# Designing a minibinder against PaaI

The target was the phenylacetic acid degradation protein PaaI from Pseudomonadota.

Target sequence: MYAADACSRSLGIEVLEVRPGYARARMPVRGDFLNGHQICHGGLVFTLADSTFAFACNSYNINTVAAGCSIEFLRPVAGGDVLTAEATEQTLNGRHGIYDIRVTNRAGETVAMFRGKSTQIKGTVIPVDR

Starting binder sequence: SLEEVREEIKSLLREVTSPKQRKMLRKALRSVERYIEEDEAGEMSEEEREYRIQMLIVLLMVIKYRDKQYEAEQAAQ

Co-folded model of the target and the binder:
């Protein structure tokens, strides 16, 4: 299961809004996120996008796994910025979903675009009693 | 924390009016109470605890959204 877990928590990723097939999350860019060029590591931008993707696809309380993803890094991210990721379901066909995640900086500029492919599997995210 | 999530669920049960969402809240409450027992028994890793808390928060946000839609539909009748 490719899910936002301890990694998301330790990075300070905050869920702002979740609706069926939609999620919005935020991550402040701390100084320890920066590489030697004072730019946020691309892997951390990816982690924000991937976490937000997981929130959106698991919003139906059906266990869902990532089947694949791609990311385009469009703009460098400076320390002290705040990144916002917005996940929007493009399709959910049977158990297969496609989600687009746009990552924007504090100025509203797009810094990354992420596409996730999801597959719903057996069970619920929050198991309820038998 | 799991205890904070439990209190949020109890608070929502006092506010939420949709029967379907109230049913989901009661199910979520039973799950979080079970999680707390597992945590106190040392049966839950830190990673597992954080994942469950995060997913509960996600689920509660969906419940609130759906109840808001239900209330809007009731007001329009």
């Amino acid at each position: 299961m490719y899910a936002a877990d301890a990694c998301s928590r330790s990075l300070g990723i905050e869920v702002l809004e979740v609706r069926p097939g939609y999620a919005r999350a935020r991550m402040p860019v701390r100084g320890d996120f920066l590489n030697g060029h004072q730019i946020c590591h691309g892997g951390l931008v990816f982690t924000l996008a991937d976490s937000t993707f997981a929130f959106a696809c698991n919003s139906y309380n059906i266990n869902t796994v990532a089947a694949g993803c791609s990311i385009e890094f469009l703009r460098p991210v400076a320390g002290g910025d705040v990144l916002t990721a917005e996940a929007t379901e493009q399709t959910l066909n049977g158990r297969h979903g496609i989600y687009d995640i746009r990552v924007t900086n504090r100025a509203g500029e797009t810094v990354a675009m992420f596409r996730g492919k999801s597959t719903q599997i057996k069970g619920t995210v929050i198991p309820v009693d038998r | 924390s799991l205890e904070e999530v439990r209190e949020e669920i109890k608070s929502l049960l006092r506010e939420v009016t949709s029967p379907k969402q109230r049913k989901m809240l009661r199910k979520a409450l039973r799950s979080v109470e079970r999680y707390i027992e597992e945590d106190e028994a040392g049966e839950m890793s830190e990673e597992e605890r954080e994942y469950r808390i995060q997913m509960l928060i996600v689920l509660l946000m969906v419940i609130k959204y759906r109840d808001k839609q239900y209330e809007a539909e009731q007001a329009a009748q």

All structures and binding outcomes here were predicted by computer rather than measured.

## 1. Candidate p.Arg30Lys, p.Met61Ile

In predicted binding, p.Arg30Lys with p.Met61Ile was a step backward from the baseline, the best design so far and here the starting one. In binder helix 2, Lys30 lost arginine's salt bridge to target Asp129. In helix 3, Met61 had lain along target strand residues Val15 to Val18, whereas the shorter, branched Ile61 reached only Val18. Neither substitution could be blamed individually, and both were dropped.

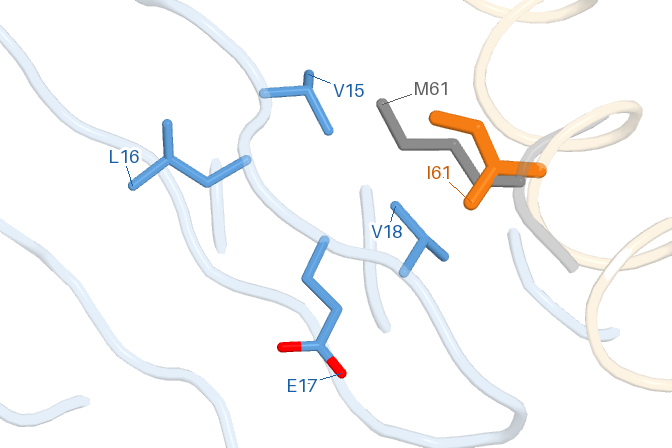
Binder p.Met61Ile beside target Val15 to Val18, with the old side chain gray, the new one orange and target residues blue. Each close-up shows one of several predicted models, with close polar atoms joined by dashes; a bond that most other predictions lack is treated as absent in the text.

## 2. Candidate p.Glu50Asp

Consider p.Glu50Asp. Relative to the baseline, predicted affinity was neither raised nor lowered. Although one carbon shorter, aspartate at this helix 3 position kept both the packing and the salt bridge with target Arg9, suggesting that either acid could reach it. Glu50 stayed.

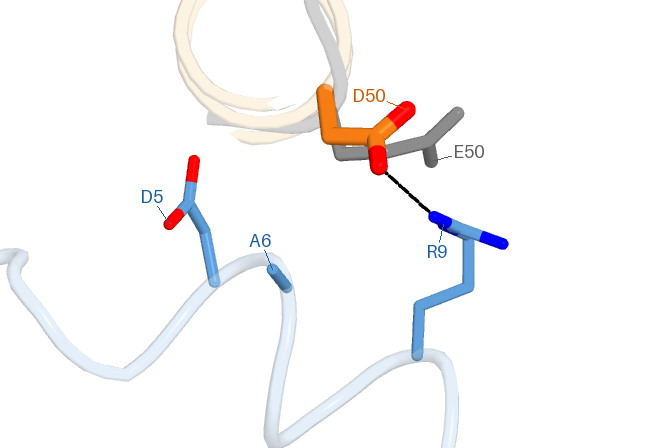
Binder p.Glu50Asp with target Asp5, Ala6 and Arg9.

## 3. Candidate p.Glu46Arg, p.Tyr51Phe

Modelled binding with p.Glu46Arg and p.Tyr51Phe held. Reversing the charge at binder position 46 in helix 3 removed a salt bridge to target Arg9, while Phe51, lacking the hydroxyl, moved from target Asp5 to the nonpolar Val125. The bridge was apparently dispensable or compensated for. Neither substitution was kept.

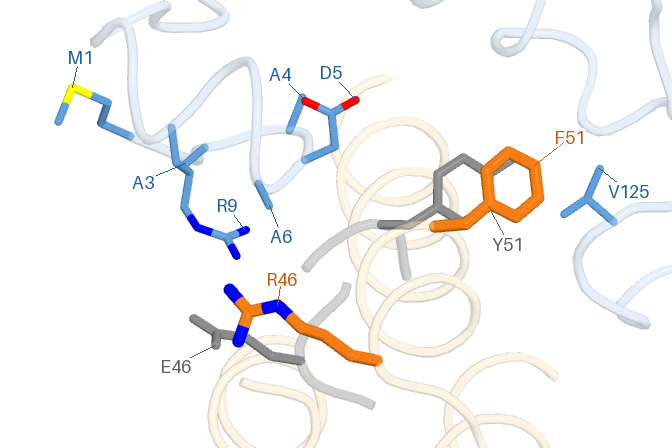
Binder p.Glu46Arg and p.Tyr51Phe with target residues including Asp5, Ala6, Arg9 and Val125.

## 4. Candidate p.Arg34His, p.Arg52Tyr

Introduced into the binder, p.Arg34His and p.Arg52Tyr conserved the computed affinity. His34 in helix 2 gave up arginine's hydrogen bond to the backbone of target Pro127, and Tyr52 in helix 3 only grazed target Ile126, as arginine had. New packing of binder Met55 and Val58 against target Asn58 may have offset the loss. The baseline stood.

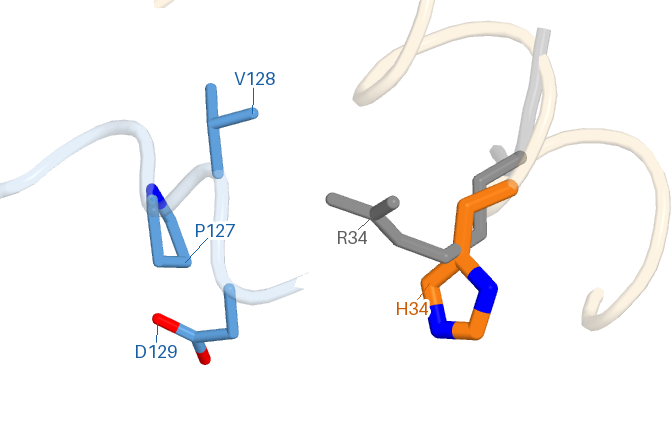
Binder p.Arg34His with target Pro127, Val128 and Asp129.

## 5. Candidate p.Met24Leu, p.Arg30Leu, p.Gln54Asn, p.Met61Asn

In predicted binding, the combination of p.Met24Leu, p.Arg30Leu, p.Gln54Asn and p.Met61Asn was neither a gain nor a loss. Binder Leu30 lost the bridge to target Asp129, and Asn61 touched only target Val18, echoing candidate 1. Here, however, binder Leu24 met target Val128 and Asn54 hydrogen-bonded to target Ser8, possibly compensating. None was carried forward.

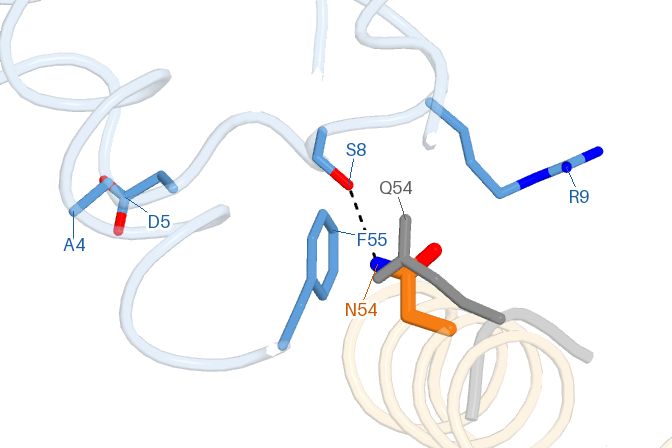
Binder p.Gln54Asn with target residues including Ser8, Arg9 and Phe55.

## 6. Candidate p.Val16Phe, p.Leu56Phe

Consider p.Val16Phe with p.Leu56Phe. Expected affinity stayed level with the baseline. Phe16, in a binder loop, found no lasting partner, while Phe56 in helix 3 took over leucine's hydrophobic contact with target Ile126. Binder Arg52 gained a hydrogen bond to the backbone of target Val125, without evident benefit. Both substitutions were set aside.

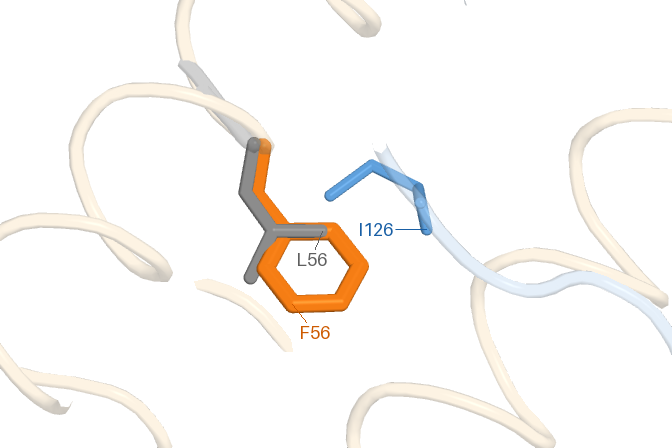
Binder p.Leu56Phe with target Ile126.

## 7. Candidate p.Gln54Tyr, p.Val62Ile

Predicted binding with p.Gln54Tyr and p.Val62Ile worsened sharply, and the pair was discarded. In binder helix 3, Gln54 had rested against target Phe55, and Val62 had nestled among target Val18, Arg19, Pro20 and Ser59. Either larger replacement might have crowded its site, but no reliable arrangement of the complex emerged to show this.

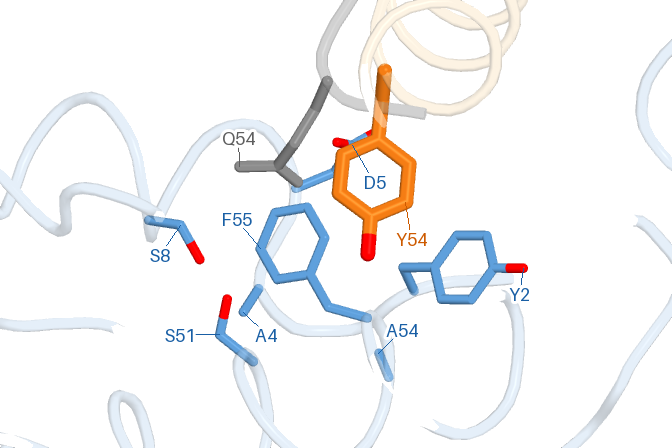
Binder p.Gln54Tyr with target residues including Asp5, Ser8 and Phe55.

## 8. Candidate p.Leu56Asn, p.Tyr65Leu

Introduced together, p.Leu56Asn and p.Tyr65Leu severely compromised the modelled affinity. The binder could no longer be placed with confidence. Polar asparagine replaced the leucine against target Ile126, and helix 3 lost the aromatic ring lying on target Arg19 and Pro20. Either change might have removed important packing, and neither was retained.

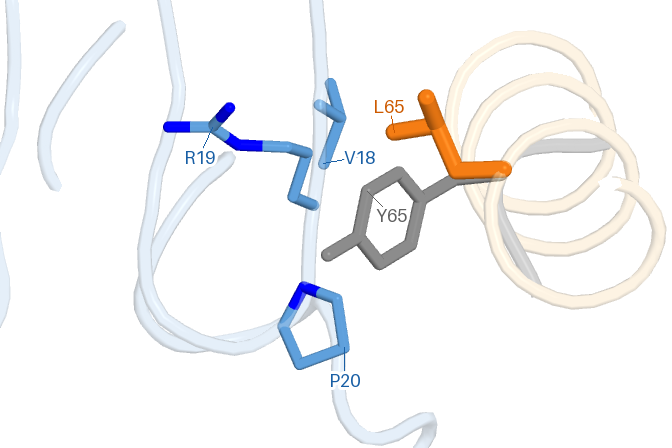
Binder p.Tyr65Leu, laid onto the earlier design's pose, with target Val18, Arg19 and Pro20.

## 9. Candidate p.Tyr65Leu

In computed binding, p.Tyr65Leu alone was a large step backward. Again no dependable complex emerged, so this substitution was sufficient for such a collapse. A flat ring probably covered target Arg19 and Pro20 in a way that branched leucine could not. Binder Tyr65 stayed.

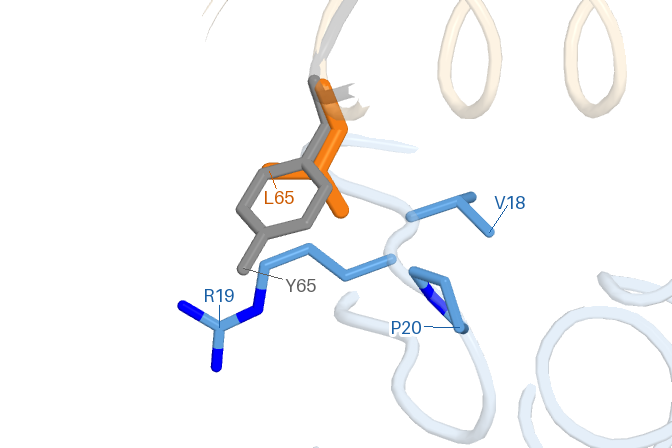
Binder p.Tyr65Leu, superimposed on the earlier design's pose, beside target Val18, Arg19 and Pro20.

## 10. Candidate p.Arg30Tyr, p.Tyr35Ser, p.Arg52Ile, p.Val58Asp

Consider p.Arg30Tyr, p.Tyr35Ser, p.Arg52Ile and p.Val58Asp. Predicted affinity fell far below the baseline, and the binder's placement became uncertain. Binder Arg30 had paired with target Asp129, while Tyr35 and Arg52 had made only glancing contacts. Binder Val58 had sat against target Val18 and Phe55, so a charge in that nonpolar site was a plausible cause, though never isolated. All four were rejected.

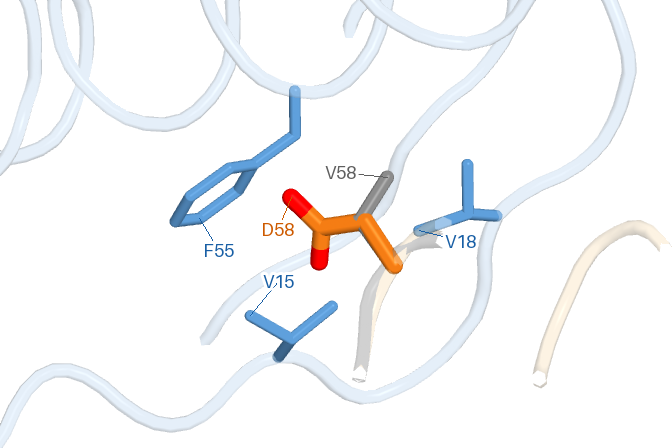
Binder p.Val58Asp, laid onto the earlier design's pose, with target Val15, Val18 and Phe55.

## 11. Candidate p.Met61His

Predicted binding with p.Met61His improved, making this the new baseline. The histidine ring kept methionine's contacts with target Val15 and Val18 but released Leu16 and Glu17. Elsewhere, binder Glu50 reached target Ala6, and Gln54 gained a hydrogen bond to target Ser8 and packing against Arg9. The benefit may therefore have come from better seating of helix 3.

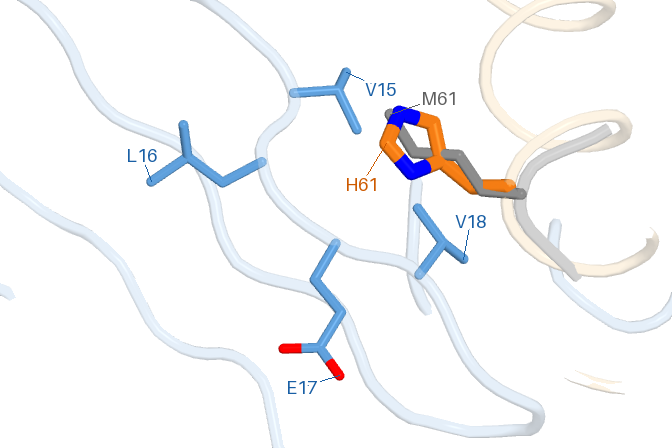
Binder p.Met61His with target Val15 to Val18.

## 12. Candidate p.Arg52Gln, p.Leu56Met

Introduced into the new baseline, p.Arg52Gln and p.Leu56Met left the expected affinity about the same. Binder position 52 had no persistent contact before or after, and Met56 preserved the packing against target Ile126, which seemed to accept several hydrophobic shapes. Neither substitution was adopted.

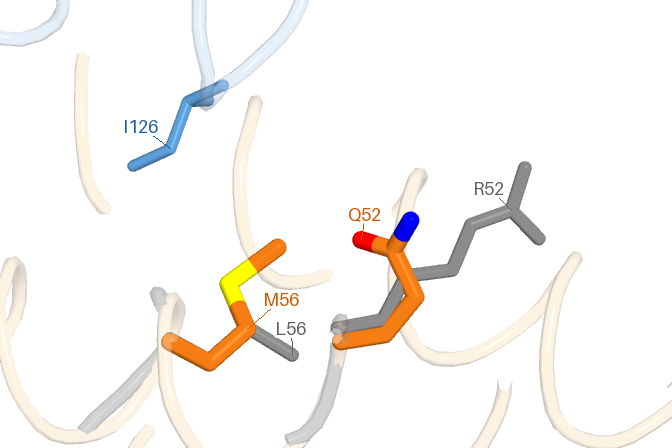
Binder p.Arg52Gln and p.Leu56Met with target Ile126.

## 13. Candidate p.Arg34Lys, p.Glu47Ala

In modelled binding, p.Arg34Lys with p.Glu47Ala was neither a gain nor a loss. Binder Lys34 lost arginine's faint touch on target Pro127 and Arg130, and Ala47 in helix 3 brushed target Ala6 as glutamate had. Both positions appeared peripheral, and the baseline was unchanged.

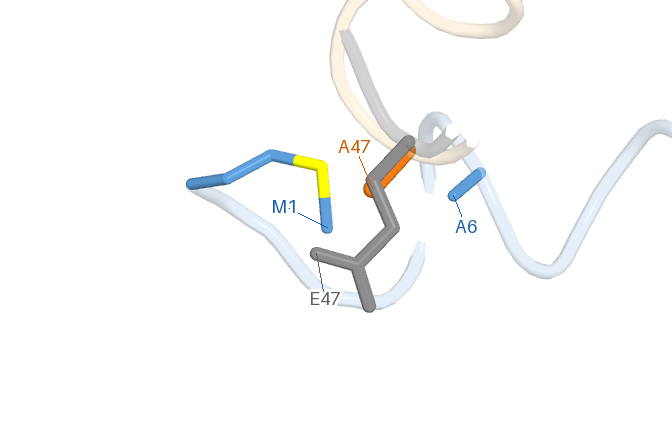
Binder p.Glu47Ala with target Met1 and Ala6.

## 14. Candidate p.Ser1Gly, p.Lys27Arg

Consider p.Ser1Gly with p.Lys27Arg. Relative to the baseline, predicted affinity was raised, and both were carried forward. The binder's first residue lost a marginal contact with target Arg9, while Arg27 in helix 2 lay against target Val128 as lysine had. Binder Tyr51 newly met target Met1, but these small changes did not clearly explain the gain.

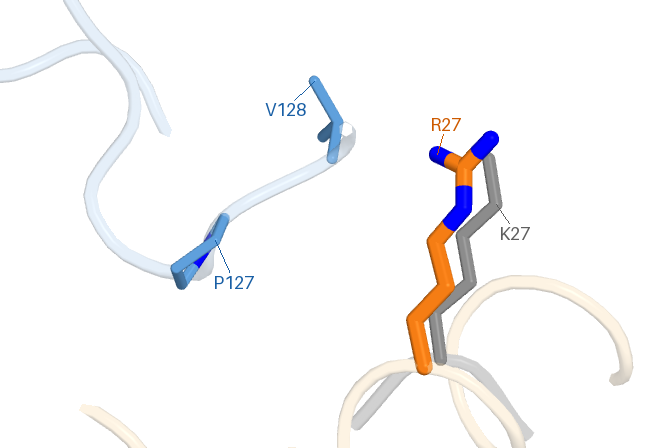
Binder p.Lys27Arg with target Pro127 and Val128.

## 15. Candidate p.Leu56Phe, p.Tyr65Trp

Computed binding with p.Leu56Phe and p.Tyr65Trp improved, and both joined the baseline. Binder Phe56 stayed on target Ile126, Trp65 stayed on target Arg19 and Pro20, and Arg52 gained a hydrogen bond to the target's Val125 backbone. Because Phe56 and that bond had brought no net gain in candidate 6, tryptophan's broader ring was the likelier contributor, although it was never tested alone.

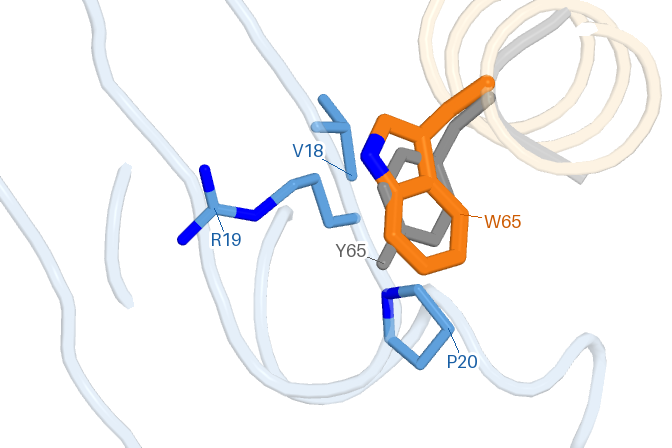
Binder p.Tyr65Trp with target Val18, Arg19 and Pro20.

## 16. Candidate p.Arg52Ala

Introduced into the binder, p.Arg52Ala compromised the predicted affinity. Alanine could not make arginine's hydrogen bonds to target Tyr2 and the Val125 backbone, and binder Leu59 and Val62 also lost some packing. Replacement had been tolerated in candidates 4 and 12, probably because their baselines lacked these bonds. Arg52 was retained.

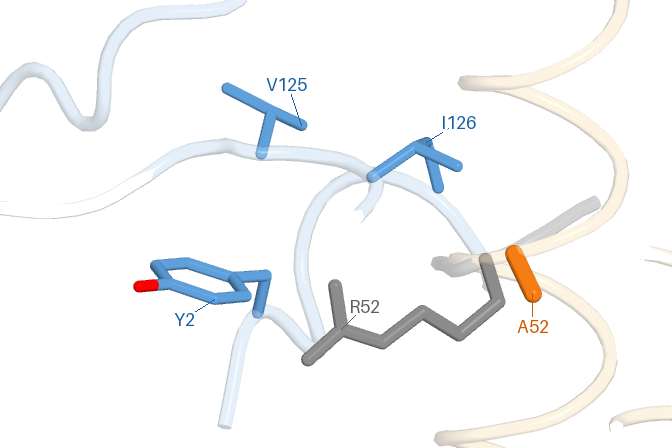
Binder p.Arg52Ala with target Tyr2, Val125 and Ile126.

## 17. Candidate p.Ser31Ala, p.Glu47Gly, p.Glu50Asp, p.Gln54Met

In predicted binding, the combination of p.Ser31Ala, p.Glu47Gly, p.Glu50Asp and p.Gln54Met was an improvement, and it was kept. Binder Gly47 and Asp50 let go of the target, sacrificing a salt bridge to its Arg9. Met54 lost the hydrogen bond to target Ser8 but still lay against Arg9 and Phe55. In binder helix 2, Ala31 settled on target Pro127, and Arg27 gained packing on target Ile126 and a hydrogen bond to the Pro127 backbone. A closer, less polar fit may have outweighed the losses, but no single substitution could be credited.

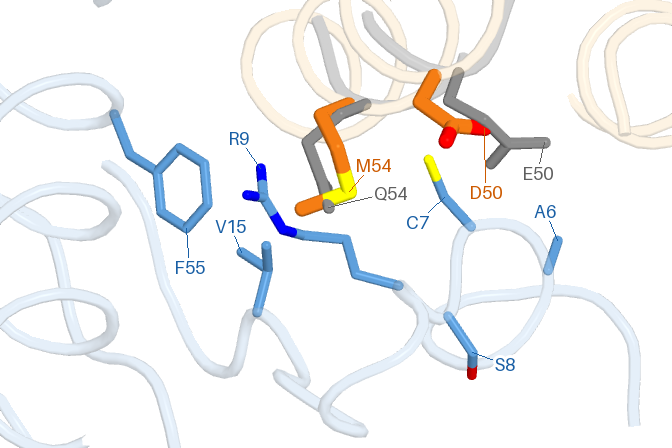
Binder p.Gln54Met and p.Glu50Asp with target residues including Ala6, Ser8, Arg9 and Phe55.

## What the predictions favored

Candidate 17 was the best overall, with far better predicted binding than the start.

Final binder sequence: GLEEVREEIKSLLREVTSPKQRKMLRRALRAVERYIEEDEAGEMSEGERDYRIMMFIVLLHVIKWRDKQYEAEQAAQ

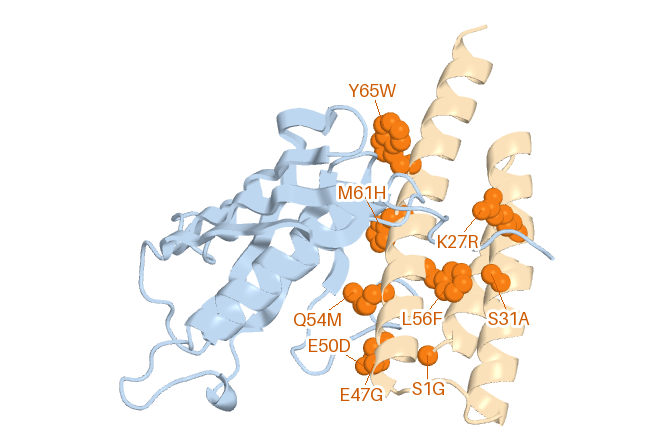
The final complex, with the target pale blue, the binder pale orange and side chains that differ from the start as orange spheres.

The predictions favored a largely nonpolar face on binder helix 3. Met54, Met55 and Val58 gathered around target Phe55, Leu59 reached target Val125 and Ile126, and compact Val62 fitted beside target Val18 to Pro20. Rings suited two positions: histidine at 61, against target Val15 and Val18, and a large aromatic at 65, over target Arg19 and Pro20. Binder position 56 accepted leucine, methionine or phenylalanine.

Along the target loop from Thr124 to Asp129, the favored design offered arginines at 27 and 30, for backbone hydrogen bonds and a salt bridge respectively, and a small alanine at 31. Binder Arg52 mattered once it formed hydrogen bonds, whereas individual salt bridges to target Arg9 appeared expendable.

The clearest changes to avoid were leucine at binder position 65 and alanine in place of a bonded Arg52. With less certainty, since they came in combinations, the predictions also disfavored a charge at 58, a polar residue at 56 and extra bulk at 54 or 62.